# Tuning a nanobody against an HxlR family regulator

The target is an HxlR family transcriptional regulator from Actinomycetota.

Target sequence: MKIRDSWEGDAFDPECPTRVILDRVGDKWTVLIIEILDDGPKRFGEIRQAIGGITPKVLTSTLRSLVADGLVTRQSFGEVPPRVEYSLTDLGRSLQAPVTALRRWAERNVAELIDNRDRQAEVDDAQAR

Starting nanobody, numbered sequentially: EVQLVESGGRLVRTGGSLRLSCAASGDILSIFSMGWFRQAPGKEREVVAEIELGDGRAWHADFVKGRFTISRDNAKNTVYLQMNSLKPEDTAVYYCAAIEWSSDSSKPAHWGQGTQVTVSS

Folding the sequences together gives this model.
Amino acid sequence: MKIRDSWEGDAFDPECPTRVILDRVGDKWTVLIIEILDDGPKRFGEIRQAIGGITPKVLTSTLRSLVADGLVTRQSFGEVPPRVEYSLTDLGRSLQAPVTALRRWAERNVAELIDNRDRQAEVDDAQAR
Amino acid sequence: EVQLVESGGRLVRTGGSLRLSCAASGDILSIFSMGWFRQAPGKEREVVAEIELGDGRAWHADFVKGRFTISRDNAKNTVYLQMNSLKPEDTAVYYCAAIEWSSDSSKPAHWGQGTQVTVSS
């Protein structure tokens, strides 16, 4: 793969592929997978167990996208049949800091966000009467 | 569910060539890679070649390197095994197999029914 040195993204141009990348990092499954792989390679079952609540189909589609984007690599080791694990590429590792910052913000603010949502639900229920 | 259908096995003379095909249908997106295995009478099934459907990366067993080539046509969900310089020891039932993204190992999850290749002296 060759990357043009002069290419710059523009997230406010709807034709720019930068929005595809922003959709990727905004996906909760991507955030969790990047975090889980930070400390080393993992098998499919290990990733699924660590996340919890993800179906194999959704994990498959997410991993396919991450591998296609070059953020994650699937490795087989020299056994028969080969053992298979997933790990971050150098590019995937470079995404760790922004992903961690987003996750920490979400964790610190989740109580307030839930409280705001609950108040709006009570308002909506009262108005439906 | 994935279904694999092989074709192309037949009788050929030593030194001849043959191309096997394997068409996949069903849940194609679950498939990470496809490959060819073979089983000669009285022997264990052994891997011949494998190709990743995403990027086309291929692997060939040493005993067929330089003679067999695996390839793919993703538009047709089909993989091929081009077999050249055939020898009598290549006589076997050849099976198509598929490996899923969800597997913790490269053990095939799906198998075709097999196609007989016979190489005469």

Every structure, gain, loss and tie described here is a computational estimate rather than a measurement.

## 1. S103R, D104N and K107I

Replacing three CDR3 residues, with S103R, D104N and K107I, makes a far poorer predicted binder than the starting design, which remains the parent. The parent's Asp104 rests against target Arg43 and hydrogen-bonds to the backbones of Phe44, Gly45 and Val84, while binder Ser103 and Lys107 make little contact. The variant cannot be placed reliably on the target, and no one replacement can be blamed.

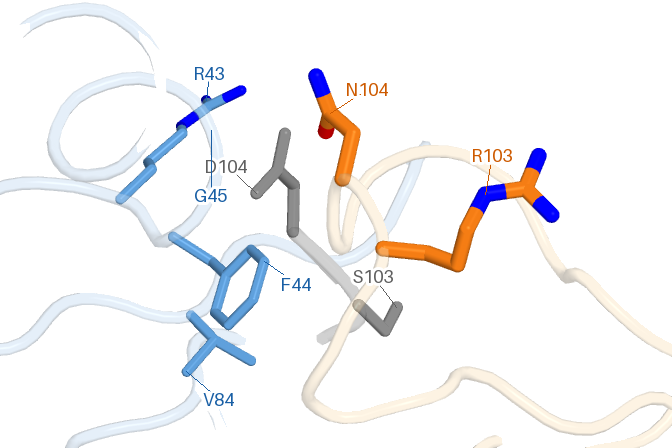
D104N and S103R near target Arg43, Phe44, Gly45 and Val84, with old side chains gray, new ones orange and target residues blue. Dashes in these pictures mark polar contacts in a single prediction; the text counts only contacts that most of the models share.

## 2. I99V

With I99V, the nanobody ranks better and becomes the parent. Valine is one carbon smaller than isoleucine, but either residue at this CDR3 position only grazes target Arg74, so the contacts do not explain the gain.

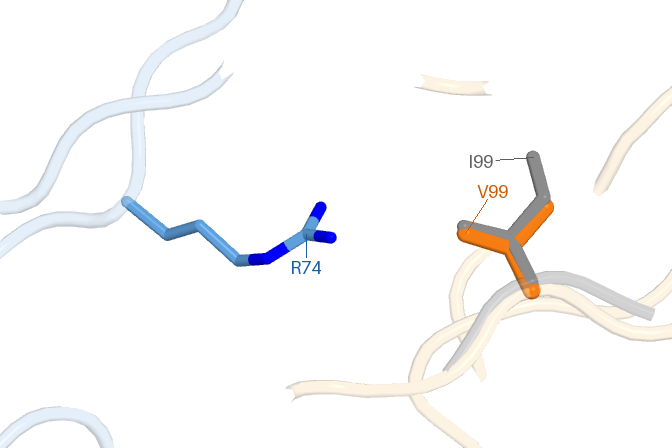
I99V beside target Arg74.

## 3. W101S and S103R

The pair W101S and S103R ranks far worse and is dropped. The parent's Trp101 lies against target Thr60, Arg64, Val67, Arg74 and Tyr86. Serine probably cannot cover that surface, although the variant has no dependable binding pose and its Arg103 may also hurt.

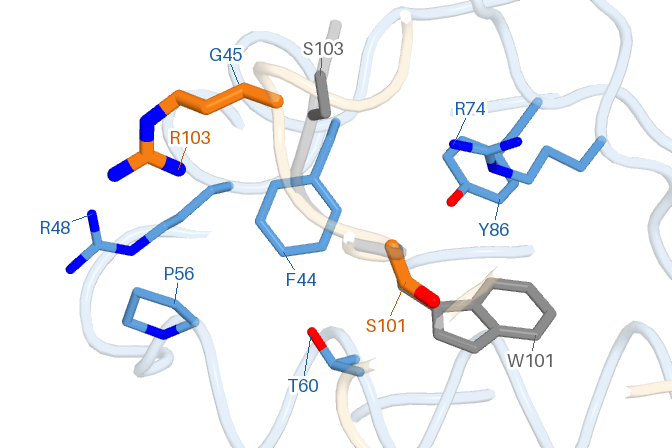
W101S and S103R overlaid on the parent's pose, near target Phe44, Thr60, Arg74 and Tyr86.

## 4. R57K and S105T

Together, R57K and S105T give a better predicted binder, and both carry forward. Binder Ser105 only brushes target Pro82 and Val84, whereas Thr105 settles against Pro81, plausibly because its extra methyl group suits the nonpolar ring. Position 57 in CDR2 makes no lasting contact either way, but neither replacement is tested alone.

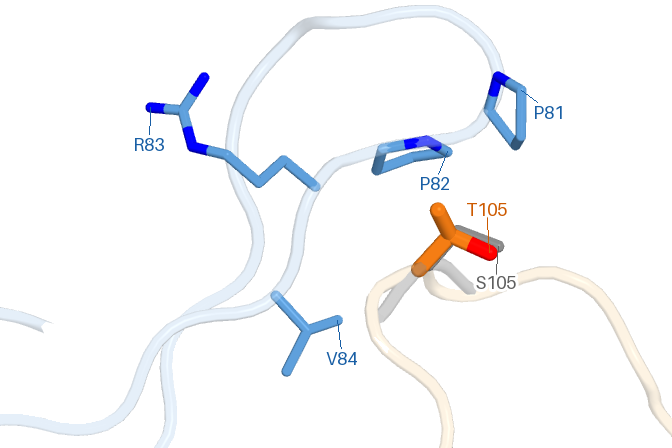
S105T beside target Pro81, Pro82, Arg83 and Val84.

## 5. F32E, W101L and D104N

Combining F32E, W101L and D104N ranks far worse, so the parent stays. Binder Phe32, in CDR1, and Trp101 both lean on target Arg74. Losing both aromatic side chains may strip away important packing, but there is no reliable model of the complex to confirm this.

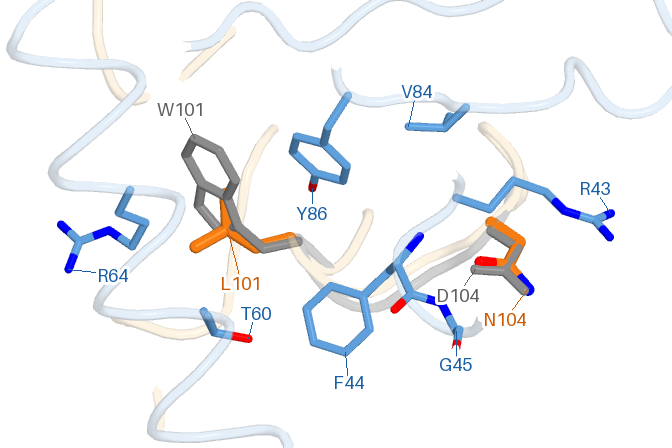
W101L and D104N overlaid on the parent's pose, near target Arg43, Phe44, Arg64 and Tyr86.

## 6. L29E, D104N and S106E

The variant with L29E, D104N and S106E ranks better and takes over as parent. In CDR1, Glu29 keeps leucine's packing against target Arg64 and adds a salt bridge and a backbone hydrogen bond to it. Binder Glu106 retains serine's contacts with target Pro82, while gaining a salt bridge to Arg74, a hydrogen bond to Ser76 and packing against Ser76 and Val84.

Binder Asn104 makes the same contacts as aspartate, and binder Glu100 loses its backbone hydrogen bond to target Arg74. Pairing acidic side chains with the target's arginines is a likely source of the gain, though the three replacements share the result.

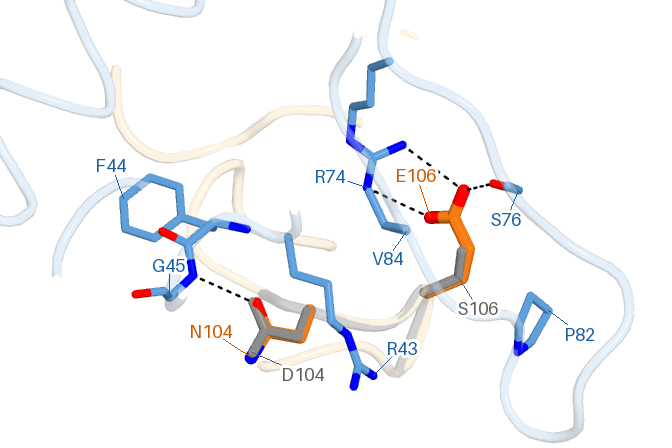
D104N and S106E among target Arg43, Phe44, Arg74, Ser76 and Pro82.

## 7. S102R, E106D and K107P

Introducing S102R, E106D and K107P yields a far poorer predicted binder, which is set aside. No convincing pose emerges. In the binder, Arg102 may be too large for serine's place against target Phe44, Asp106 may fall short of target Arg74, and Pro107 may constrain the loop.

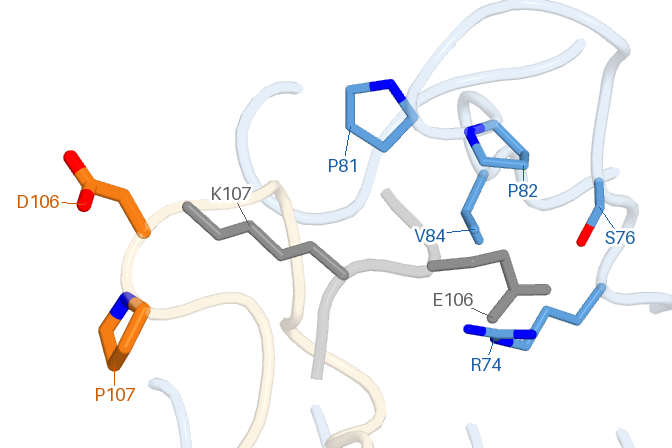
E106D and K107P overlaid on the parent's pose, near target Arg74, Ser76, Pro81 and Pro82.

## 8. E106G

On its own, E106G ranks worse and is not kept. Glycine gives up glutamate's interactions with target Arg74, Ser76 and Pro82, and only skims Val84. Binder Thr105 also loses its contact with target Pro81, suggesting a looser loop. Binder Glu100 regains its backbone hydrogen bond to target Arg74, evidently too little to compensate.

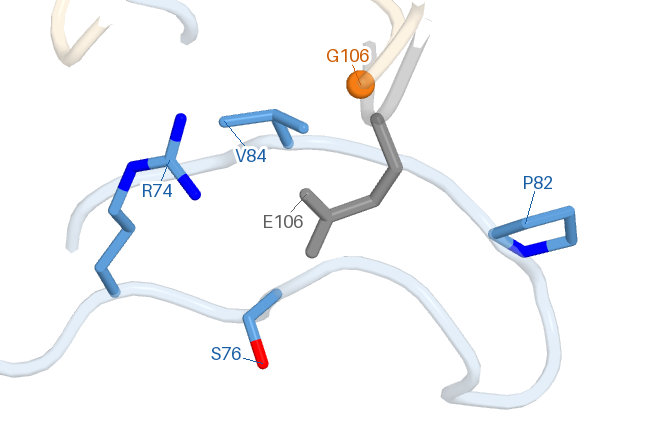
E106G beside target Arg74, Ser76, Pro82 and Val84.

## 9. E29K, S102I and T105D

With E29K, S102I and T105D, the design ranks far worse, and the parent stands. The variant's placement is uncertain, but each replacement has a possible cost. Lys29 brings a positive charge toward target Arg64, Ile102 adds bulk beside target Phe44, and Asp105 puts a charge where threonine meets target Pro81.

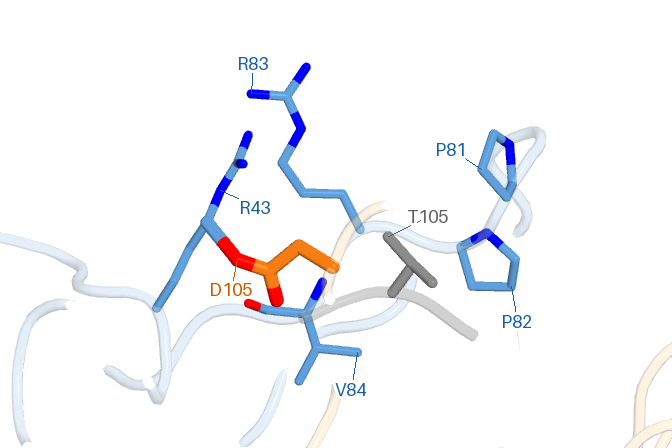
T105D near target Arg43, Pro81, Pro82, Arg83 and Val84.

## 10. S102Y, N104W and K107Y

The aromatic replacements S102Y, N104W and K107Y produce a far poorer predicted binder and are discarded. No trustworthy complex is modelled. Binder Tyr102 may crowd target Phe44, and Trp104 is unlikely to reproduce asparagine's hydrogen bonds to the target backbone at Phe44 and Gly45.

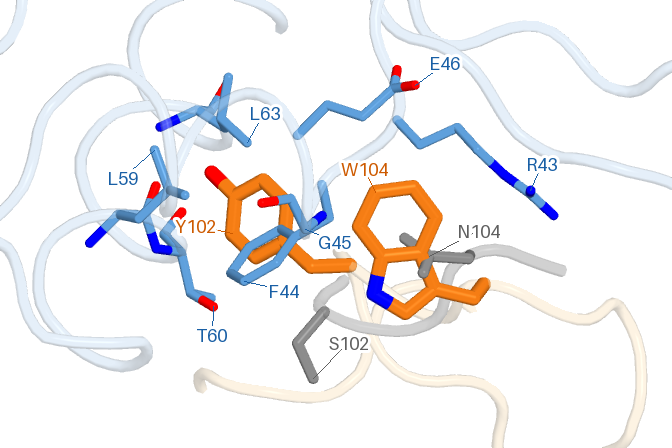
N104W and S102Y overlaid on the parent's pose, near target Arg43, Phe44, Gly45 and Thr60.

## 11. S102L

S102L alone ranks far worse, leaving the parent unchanged. Binder Ser102 sits against target Phe44, and with leucine there the nanobody has no well-defined pose. This suggests a tight space, where a larger hydrophobic side chain does not help even beside an aromatic ring.

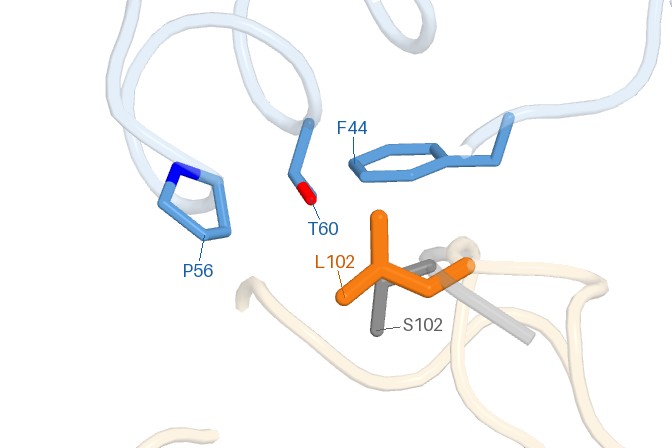
S102L overlaid on the parent's pose, near target Phe44, Pro56 and Thr60.

## 12. S102D

The S102D variant is a far poorer predicted binder and is also rejected. Again no pose is dependable. Aspartate is polar like serine, but larger and charged, and may be costly to bury against target Phe44. Size is the simplest explanation common to the replacements at this position.

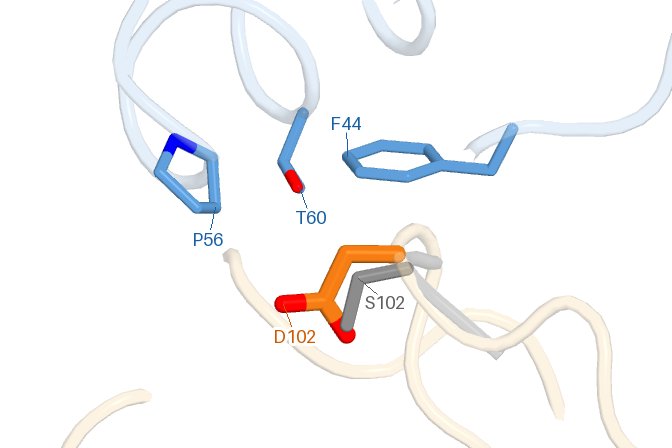
S102D beside target Phe44, Pro56 and Thr60.

## 13. W101M, T105V and K107M

Making W101M, T105V and K107M together ranks far worse, and none is retained. Methionine is hydrophobic but lacks the broad ring that binder Trp101 spreads between target Arg64, Val67 and Tyr86. That loss is a plausible cause, though the other replacements and an unresolved pose leave it unproven.

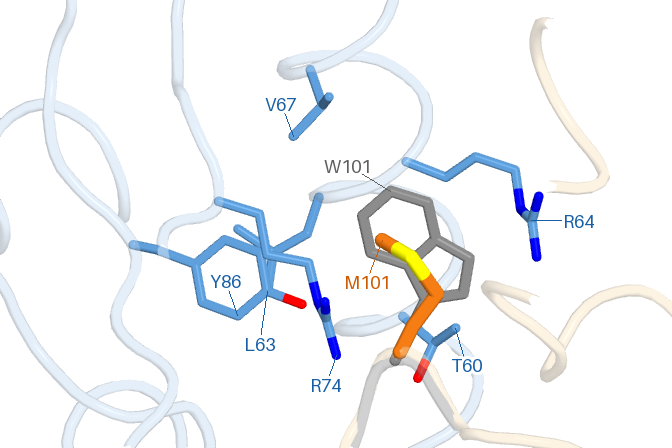
W101M among target Thr60, Leu63, Arg64, Val67, Arg74 and Tyr86.

## 14. K107R

K107R ranks about level with the parent, which keeps Lys107. Lysine has no persistent contact, while arginine reaches target Pro81. An added contact need not improve a prediction, perhaps because holding a flexible side chain still has its own cost.

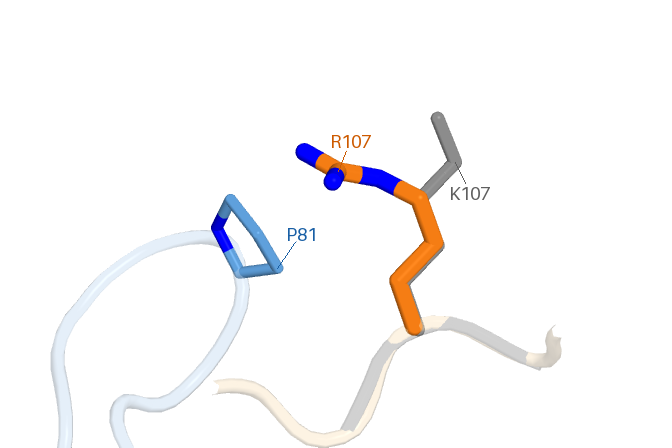
K107R beside target Pro81.

## 15. N104D, T105S and E106S

Restoring three starting residues through N104D, T105S and E106S gives a poorer predicted binder, so the parent holds. Binder Asp104 keeps asparagine's contacts, but Ser105 loses target Pro81, and Ser106 keeps target Pro82 while losing the bonds to Arg74 and Ser76. Those losses probably outweigh the returning backbone hydrogen bond between binder Glu100 and target Arg74.

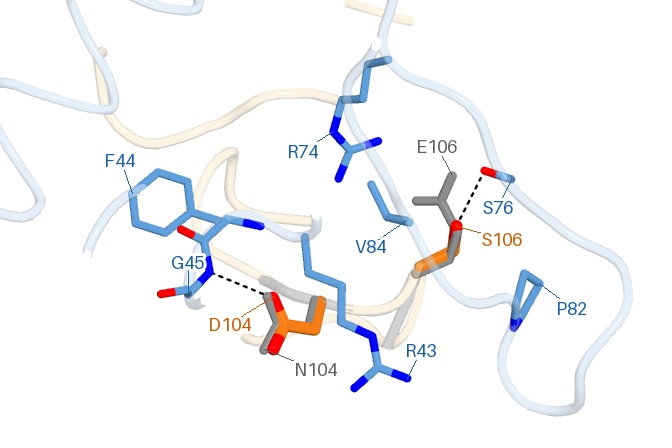
N104D and E106S among target Arg43, Phe44, Arg74, Ser76 and Pro82.

## 16. W101R and E106N

A variant carrying W101R and E106N ranks far worse and goes no further. It cannot be positioned with confidence. Binder Arg101 would bring positive charge toward target Arg64 and Arg74, while neutral Asn106 cannot keep glutamate's salt bridge, so both may contribute.

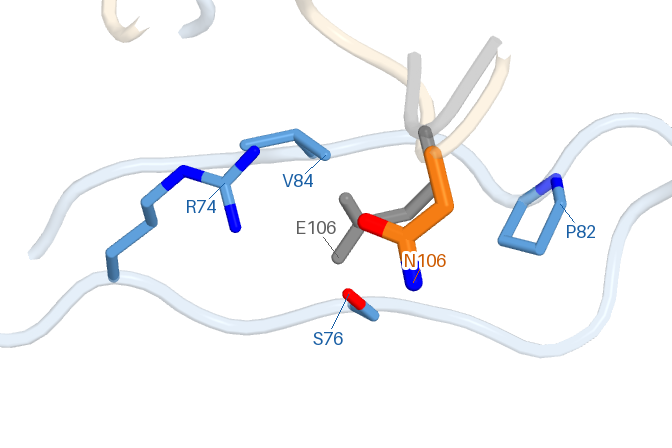
E106N overlaid on the parent's pose, near target Arg74, Ser76, Pro82 and Val84.

## 17. F32I, N104S and E106D

F32I, N104S and E106D add up to a far poorer predicted binder, and the parent is kept. Each shortens a contacting side chain, which could weaken the hold on target Arg74 and on the backbone of Phe44 and Gly45. Without a credible pose, this remains an inference.

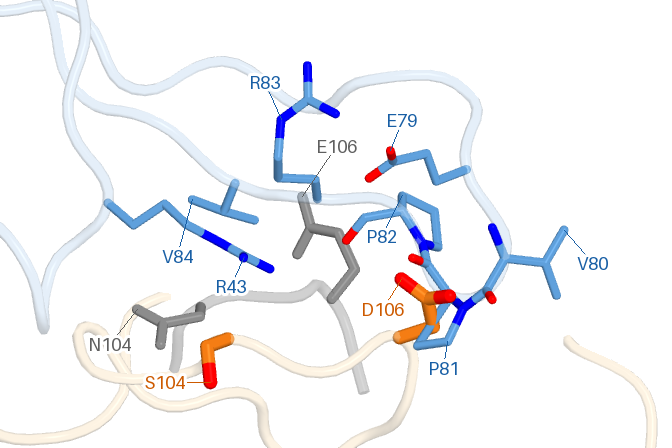
E106D and N104S overlaid on the parent's pose, near target Arg43, Pro81, Pro82 and Val84.

## The final design and what this target wants

The best design is variant 6, carrying L29E, R57K, I99V, D104N, S105T and S106E. It ranks far better than the start, and its interface is predicted with moderate confidence.

Final sequence: EVQLVESGGRLVRTGGSLRLSCAASGDIESIFSMGWFRQAPGKEREVVAEIELGDGKAWHADFVKGRFTISRDNAKNTVYLQMNSLKPEDTAVYYCAAVEWSSNTEKPAHWGQGTQVTVSS

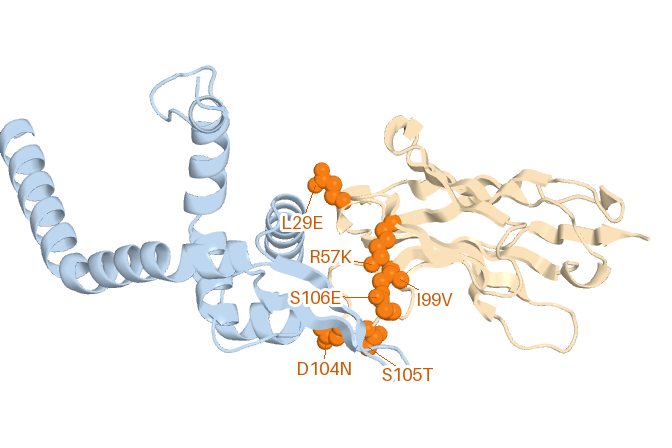
The final complex, with the target pale blue, the binder pale orange and side chains that differ from the start as orange spheres.

The predictions favor an interface carried mainly by CDR3. Binder Trp101 supplies a broad aromatic surface, and every variant lacking it ranks far worse, although it is never replaced alone. Binder position 102 favors a small serine against target Phe44, with leucine and aspartate each sharply penalized. At binder position 104, asparagine or aspartate can hydrogen-bond to the target backbone, while Thr105 meets target Pro81.

Around this core, the predictions favor glutamates at binder positions 29 and 106, paired with target Arg64 and Arg74, with the more direct evidence for Glu106. They also support keeping binder Phe32 against target Arg74, and prefer binder Val99 for reasons the contacts do not reveal. They argue against adding bulk at binder position 102, removing the interface's aromatic rings, trimming Glu106 or placing positive charges opposite the target's arginines.